Mutating a Minibinder Against a Four-Helix Bundle Copper-Binding Protein

The target is the four-helix bundle copper-binding protein of Bacillus weihaiensis.

Target sequence: MYTKAYKEEWNVNHQQIQECIQACIEAMTASNACYSACLEEDHVKEMTECIKLDRECADICRVAITSMQTHSPFMMEICKLCADVCEACAKECDKHPHDHCRKCAEACYRCANLCRNMSA

Starting binder sequence: SSEYEGMSIKELLSLVIEVIEEEKKKANPKDRKKLEEIIKELKKIKANMDKDQSRKIYRVMAELRNVVQSPELQELQDELFKALEAQKAAQ

Predicted complex (target, then binder):
């Protein structure tokens, strides 16, 4: 009888998806905040790659959130790309000492890990 | 799944290191070197748990995932991330 085992598996997958959605929300939020903060830095030209990747990360996180919420048939592919972009954003932000970069890197590394779980 | 529930971040990091040490024995030379670097980083993180290490832990787990993946490491990652989020919420 698979009914009980199926229900338990469904509950685990649901919790996994909700955690990934929350991670994407936090990464999107941190990337948008980092984007704005980078533009206010005295040496803004040094932040150019961080600014570009913050934009890319926030945009793909927004798409990933929707794909998971709507059970898109492309959810796995979207989450795979989201993980790649978040990891790239996190690595770039890690190069900079600013608090907004460190916070963004943390959120994006976590998001990348959870998104890769969804694309496995 | 629940067998690691309630463990401290430090305890979970120790278990991750143990699993990596076993995976290192099976790894090709290139992956073995990367796993050794990851173990060093995890030990430094463990030694500095008086400060928030969340960003470094998330980074190192992402790096580890690119080298080795197993069901046991996935379970440890899940509990480790839950513990990190619980720590942040308590602040």

Every structure and every effect on binding described here is a computed prediction, not a measurement.

For Asn66Leu/Phe81Lys, predicted binding is far lower than for the starting binder, the first incumbent. In the incumbent, Asn66 on helix 3 hydrogen bonds to target Glu87, and Phe81 on helix 4 packs against target Asn113. Leucine cannot make that bond, and lysine replaces a flat ring with a flexible, charged chain. Either could be costly, but the variant has no reliable pose to inspect.

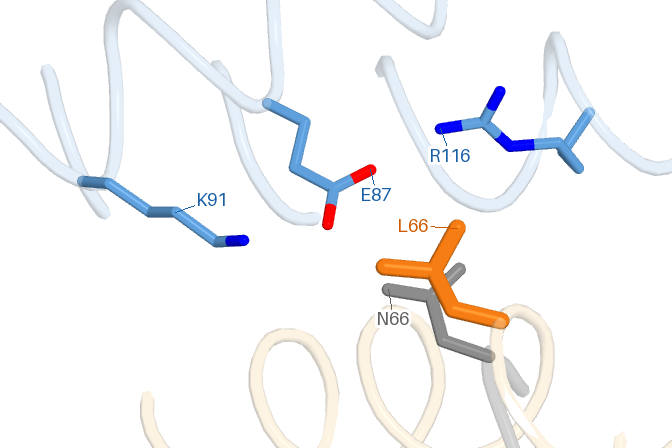
Asn66Leu near target Glu87, Lys91 and Arg116, with the old side chain gray, the new one orange and target residues blue. Here and below, any dashes link polar atoms that lie close in one sampled model; the text counts only contacts that most of the models share.

In the Tyr58Phe/Ala62Ser/Asp78Asn variant, predicted recognition of the target is poorer. Phenylalanine keeps the helix 3 tyrosine's packing against target Glu106, Tyr109 and Arg110, and its backbone hydrogen bond to target Asn113. Ser62 adds a hydrogen bond to target Glu87, while position 78 still only grazes target Asn117. Binder Glu85 stops packing against target Arg110, which may contribute to the loss.

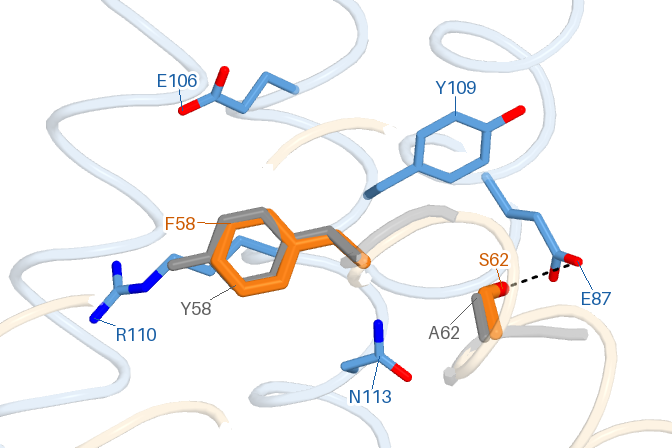
Tyr58Phe and Ala62Ser with target Glu87, Glu106, Tyr109, Arg110 and Asn113.

The computed effect of Tyr58Phe/Lys82Gly on binding is detrimental. The ring again keeps its contacts, and neither residue at position 82 touches the target steadily. Binder Glu85 once more loses its packing on target Arg110. The missing tyrosine hydroxyl is common to both designs, although glycine could also destabilize helix 4.

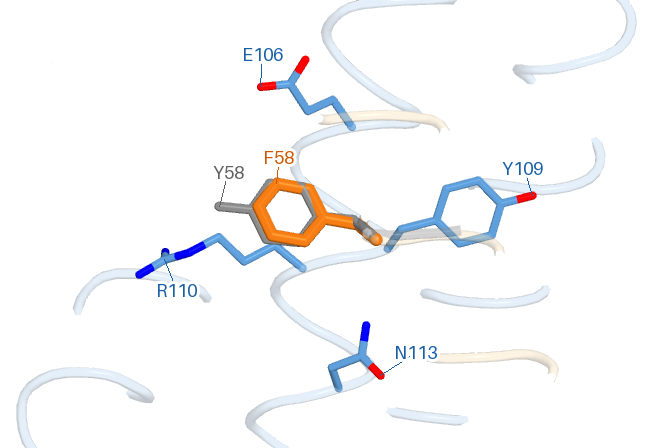
Tyr58Phe with target Glu106, Tyr109, Arg110 and Asn113.

Arg65Lys/Gln87Glu/Lys88Glu is predicted to make the binder bind much worse, with no dependable pose. Binder Arg65, on helix 3, packs against target Arg116 and hydrogen bonds to target Asn117. Lysine keeps the charge but has a different reach and fewer hydrogen-bonding options. The other mutations replace residues without steady contacts, though they make helix 4 more acidic.

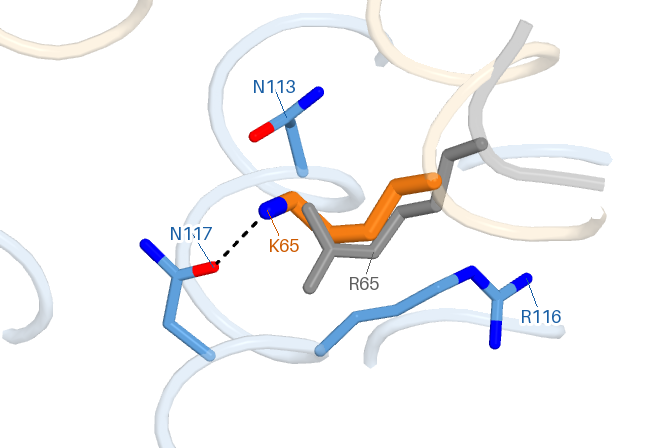
Arg65Lys with target Asn113, Arg116 and Asn117.

Modeling suggests that Tyr58Pro/Ala62Ser/Lys82Phe greatly loosens binding relative to the incumbent. No trustworthy complex emerges. Proline is the natural suspect, since it removes the ring that lies against target Glu106, Tyr109 and Arg110 and tends to disrupt helices. Binder Ala62 and Lys82 have little or no contact to lose.

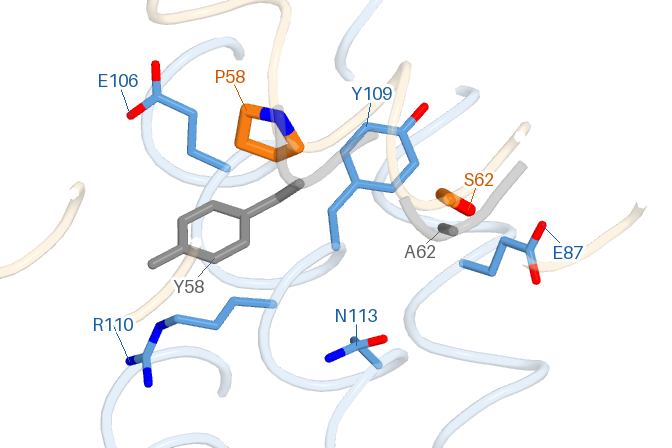
Tyr58Pro and Ala62Ser with target Glu87, Glu106, Tyr109, Arg110 and Asn113.

For Arg59Tyr/Arg65Glu/Glu85Gln, expected binding is much lower, and the pose is uncertain. The incumbent has salt bridges from binder Arg59 to target Asp94 and from binder Glu85 to target Arg110. Neutral replacements can form neither, and the charge at binder position 65 is reversed as well, so no single cause can be picked out.

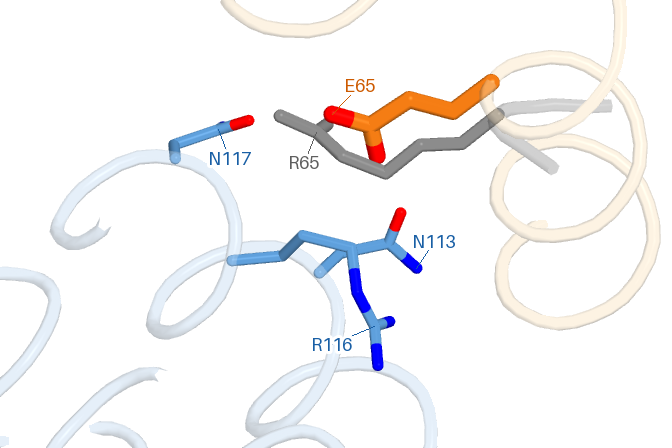
Arg65Glu with target Asn113, Arg116 and Asn117.

In the Ser54Asn/Tyr58Arg/Arg59Tyr variant, modeled recognition is far poorer, again without a reliable pose. Binder Ser54 only brushes target Glu106. The other mutations exchange neighboring side chains on helix 3, which would put a positive charge near target Arg110 and remove one from beside target Asp94. Both placements look unfavorable.

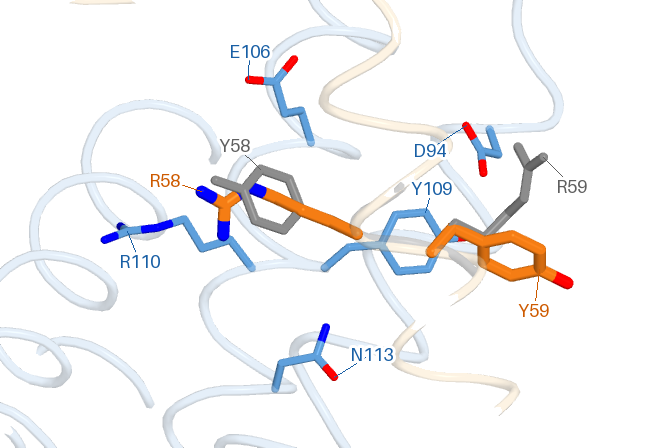
Arg59Tyr and Tyr58Arg, laid onto the earlier design's pose, with target Asp94, Glu106, Tyr109, Arg110 and Asn113.

The predicted effect of Arg59Phe/Gln77Ser/Glu85Tyr is strongly detrimental, and the binder cannot be placed with confidence. Aromatic rings replace the charged partners of target Asp94 and Arg110, and serine shortens a helix 4 side chain that packs against target Asn113. Added bulk apparently does not compensate for these losses.

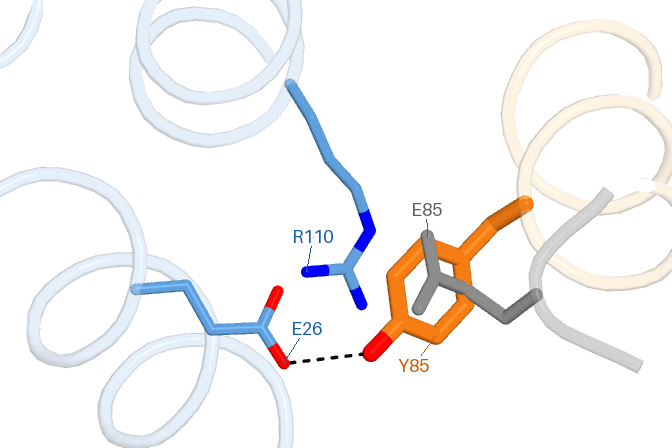
Glu85Tyr with target Glu26 and Arg110.

Glu3Pro/Asn66His/Lys82Arg is predicted to make the binder bind better, and this design becomes the incumbent. His66 preserves the hydrogen bond to target Glu87 and adds packing against it. Arg82 forms a salt bridge with target Glu19, where lysine had no steady partner. Position 3, in a loop, makes no steady contact before or after. Both new interactions plausibly help, even though binder Arg65 now lies close to the like charge of target Arg116.

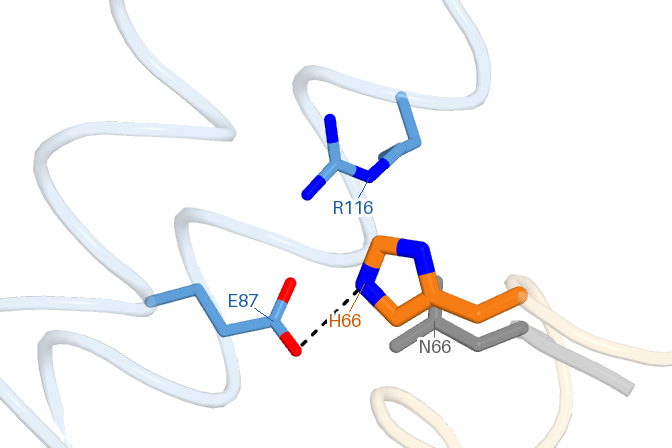
Asn66His with target Glu87 and Arg116.

Modeling suggests that Arg55Asn/Arg59Ile loosens binding sharply, leaving no credible pose. In the incumbent, these arginines sit one turn apart on helix 3 and both form salt bridges with target Asp94. Binder Arg55 also packs against target Arg102, Ala105 and Glu106, and binder Arg59 against target Tyr109. Shorter, neutral residues would leave the aspartate without either partner.

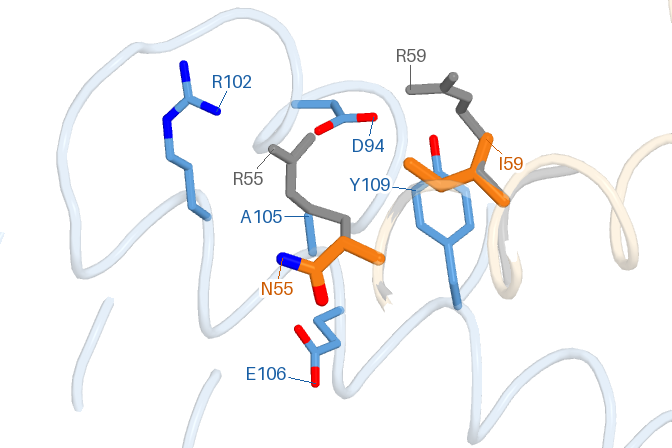
Arg55Asn and Arg59Ile, laid onto the earlier design's pose, with target Asp94, Arg102, Ala105, Glu106 and Tyr109.

For Arg65Ile/Gln77Tyr/Phe81Met, computed binding is far lower. Ile65 still packs against target Arg116 and removes the charge repulsion, but loses the hydrogen bond to target Asn117. Tyr77 hydrogen bonds to target Asn113 instead of Asn117, and Met81 packs against both. Elsewhere, binder Glu85 approaches the like charge of target Glu19, and binder Arg55 leaves target Arg102. The bulkier residue at 77 may shift the binder, but the contacts do not fully explain so large a loss.

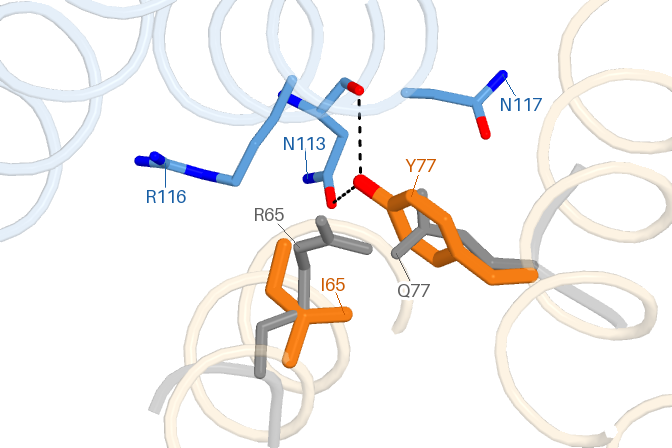
Gln77Tyr and Arg65Ile with target Asn113, Arg116 and Asn117, the old binder laid onto the new pose.

In the Tyr58Phe/Ala62Leu/Phe81Tyr variant, predicted recognition is much poorer. Phe58 keeps the tyrosine's contacts. Leu62 retains the alanine's backbone hydrogen bond to target Asn113 and adds packing against target Glu87, Tyr109, Ala112 and Asn113. Tyr81 gains a hydrogen bond to target Asn113 and packing on target Leu114. These gains do not account for the outcome, although leucine may crowd a mostly polar site.

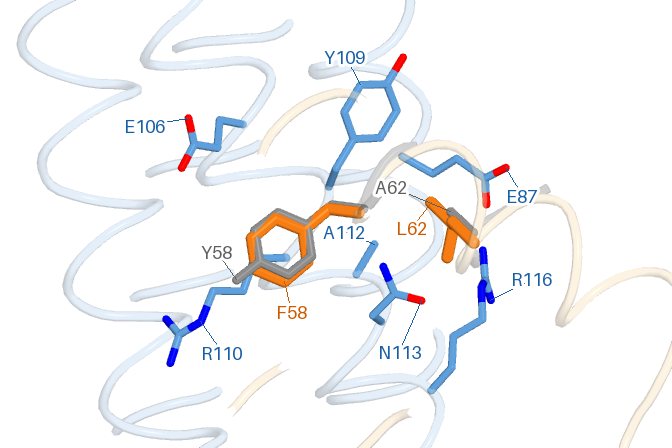
Tyr58Phe and Ala62Leu with target Glu87, Glu106, Tyr109, Arg110, Ala112, Asn113 and Arg116.

The modeled effect of Arg65Gln/Asp78Thr on binding is favorable, and this design is the new incumbent. Gln65 keeps the packing on target Arg116 and the hydrogen bond to target Asn117 without the repulsion. It also packs against target Asn113 and bonds to its backbone. Thr78 gives up the aspartate's hydrogen bond to target Gln16. Elsewhere, binder Gln77 and Arg82 gain hydrogen bonds to target Asn113 and Gln15, respectively, while binder Gln74 loses one to target Asn117. Being both neutral and polar may set glutamine apart from lysine, glutamate and isoleucine at position 65, though none is tested alone.

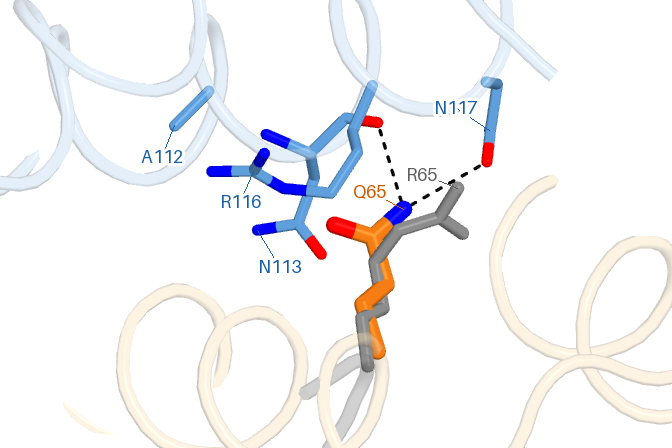
Arg65Gln with target Ala112, Asn113, Arg116 and Asn117.

Tyr58His/Lys88Glu is expected to make the binder bind worse. The smaller ring still packs against target Tyr109 and Arg110 but no longer against Glu106, and binder Glu88 brings a like charge close to that glutamate. Binder Ser54 gains a hydrogen bond to target Glu106, but binder Arg82 loses its bond to target Gln15 and binder Glu85 its packing on target Arg110. Reduced packing and added repulsion may both count.

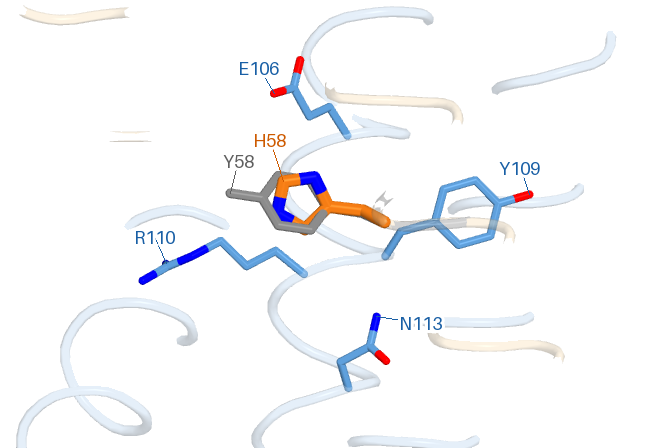
Tyr58His with target Glu106, Tyr109, Arg110 and Asn113.

The modeled complex suggests that Tyr58Ser/Arg82Asn/Glu85Gly greatly loosens binding. Of the tyrosine's contacts, Ser58 retains only packing on target Tyr109. Asn82 loses the links to target Gln15 and Glu19, and Gly85 the salt bridge to target Arg110. The bridge from binder Arg59 to target Asp94 also disappears. Some new contacts form nearby, but shortening side chains on both helices seems to remove too much support.

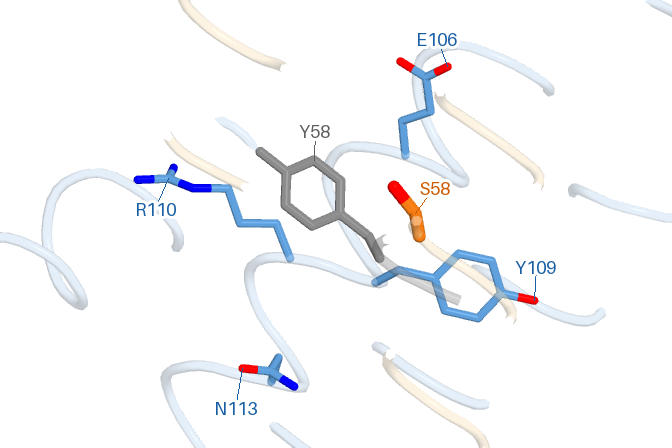
Tyr58Ser with target Glu106, Tyr109, Arg110 and Asn113.

For Arg55Gly/Gln74Tyr/Glu85Tyr, predicted binding is lower. Gly55 merely grazes target Glu106, and target Asp94 loses its salt bridges to both binder positions 55 and 59. Tyr74 adds a hydrogen bond to target Gln16. Tyr85 still packs against target Arg110 and trades the salt bridge for a hydrogen bond to target Glu26, which the glutamate repelled. The new bonds may cushion the loss of the charge pairs.

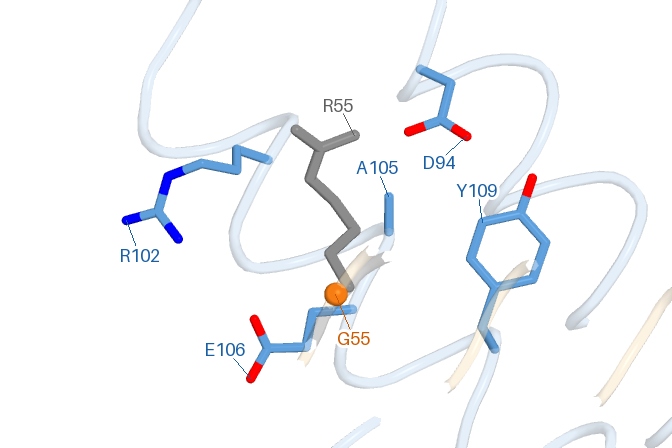
Arg55Gly with target Asp94, Arg102, Ala105, Glu106 and Tyr109.

In the Arg55Met/Ala62Glu/Gln74Leu variant, computed recognition is poorer. Met55 packs against target Asp94, Ala105, Glu106 and Tyr109 but cannot form a salt bridge. Glu62 gains a bridge to target Arg116, at the price of sitting near target Glu87. Leu74 packs on target Asn117 as glutamine did, while binder Gln65 loses its hydrogen bond to that residue. Packing alone does not appear to replace the charge at position 55.

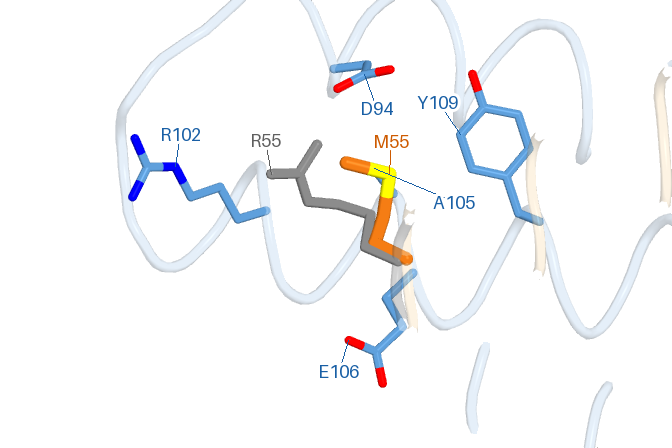
Arg55Met with target Asp94, Arg102, Ala105, Glu106 and Tyr109.

The predicted effect of Arg55Asp/Gln74Asn is strongly detrimental. Asp55 loses the salt bridge to target Asp94 and packs only against target Glu106, while the shorter Asn74 scarcely reaches target Asn117. A negative charge in this acidic neighborhood probably suits it even less than glycine or methionine does.

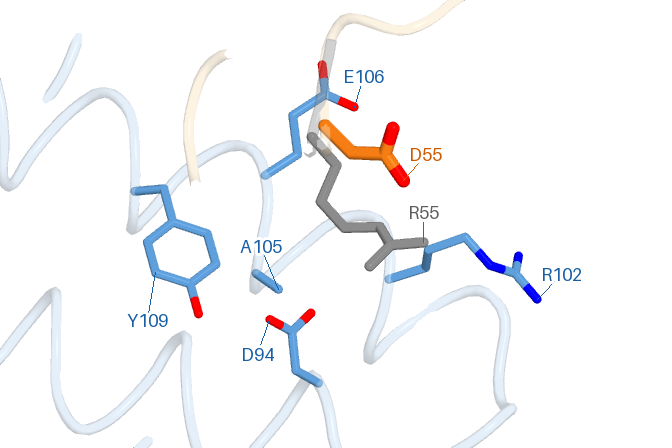
Arg55Asp with target Asp94, Arg102, Ala105, Glu106 and Tyr109.

The best design is therefore Glu3Pro/Arg65Gln/Asn66His/Asp78Thr/Lys82Arg. It is predicted to bind far better than the starting binder, and its interface is modeled with confidence.

Final binder sequence: SSPYEGMSIKELLSLVIEVIEEEKKKANPKDRKKLEEIIKELKKIKANMDKDQSRKIYRVMAELQHVVQSPELQELQTELFRALEAQKAAQ

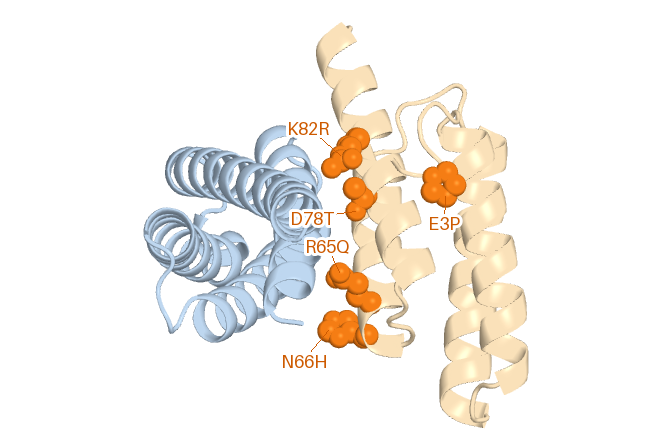
The whole final complex, with the target pale blue, the binder pale orange and side chains that differ from the start as orange spheres.

The predictions favor a binder that meets this largely polar target with matched charges and hydrogen bonds from helices 3 and 4. Because mutations always come in groups, the preference at each position is an inference. On the binder's helix 3, the favored residues are arginines at 55 and 59 for target Asp94, tyrosine at 58 against target Glu106, Tyr109 and Arg110, and a small alanine at 62. A neutral amide at 65 suits target Asn113, Arg116 and Asn117, and histidine at 66 both bonds to and packs on target Glu87. On helix 4, glutamines at 74 and 77 and phenylalanine at 81 cover target Asn113, Leu114 and Asn117. Arginine at 82 reaches target Gln15 and Glu19, and glutamate at 85 pairs with target Arg110.

The predictions disfavor giving up these salt bridges, shrinking the side chain at binder position 58, placing acids near target Asp94 or Glu106, and putting proline or glycine in the binding helices. They also disfavor bulk at binder positions 62 and 77, where larger residues add contacts in designs that are nonetheless predicted to bind more weakly.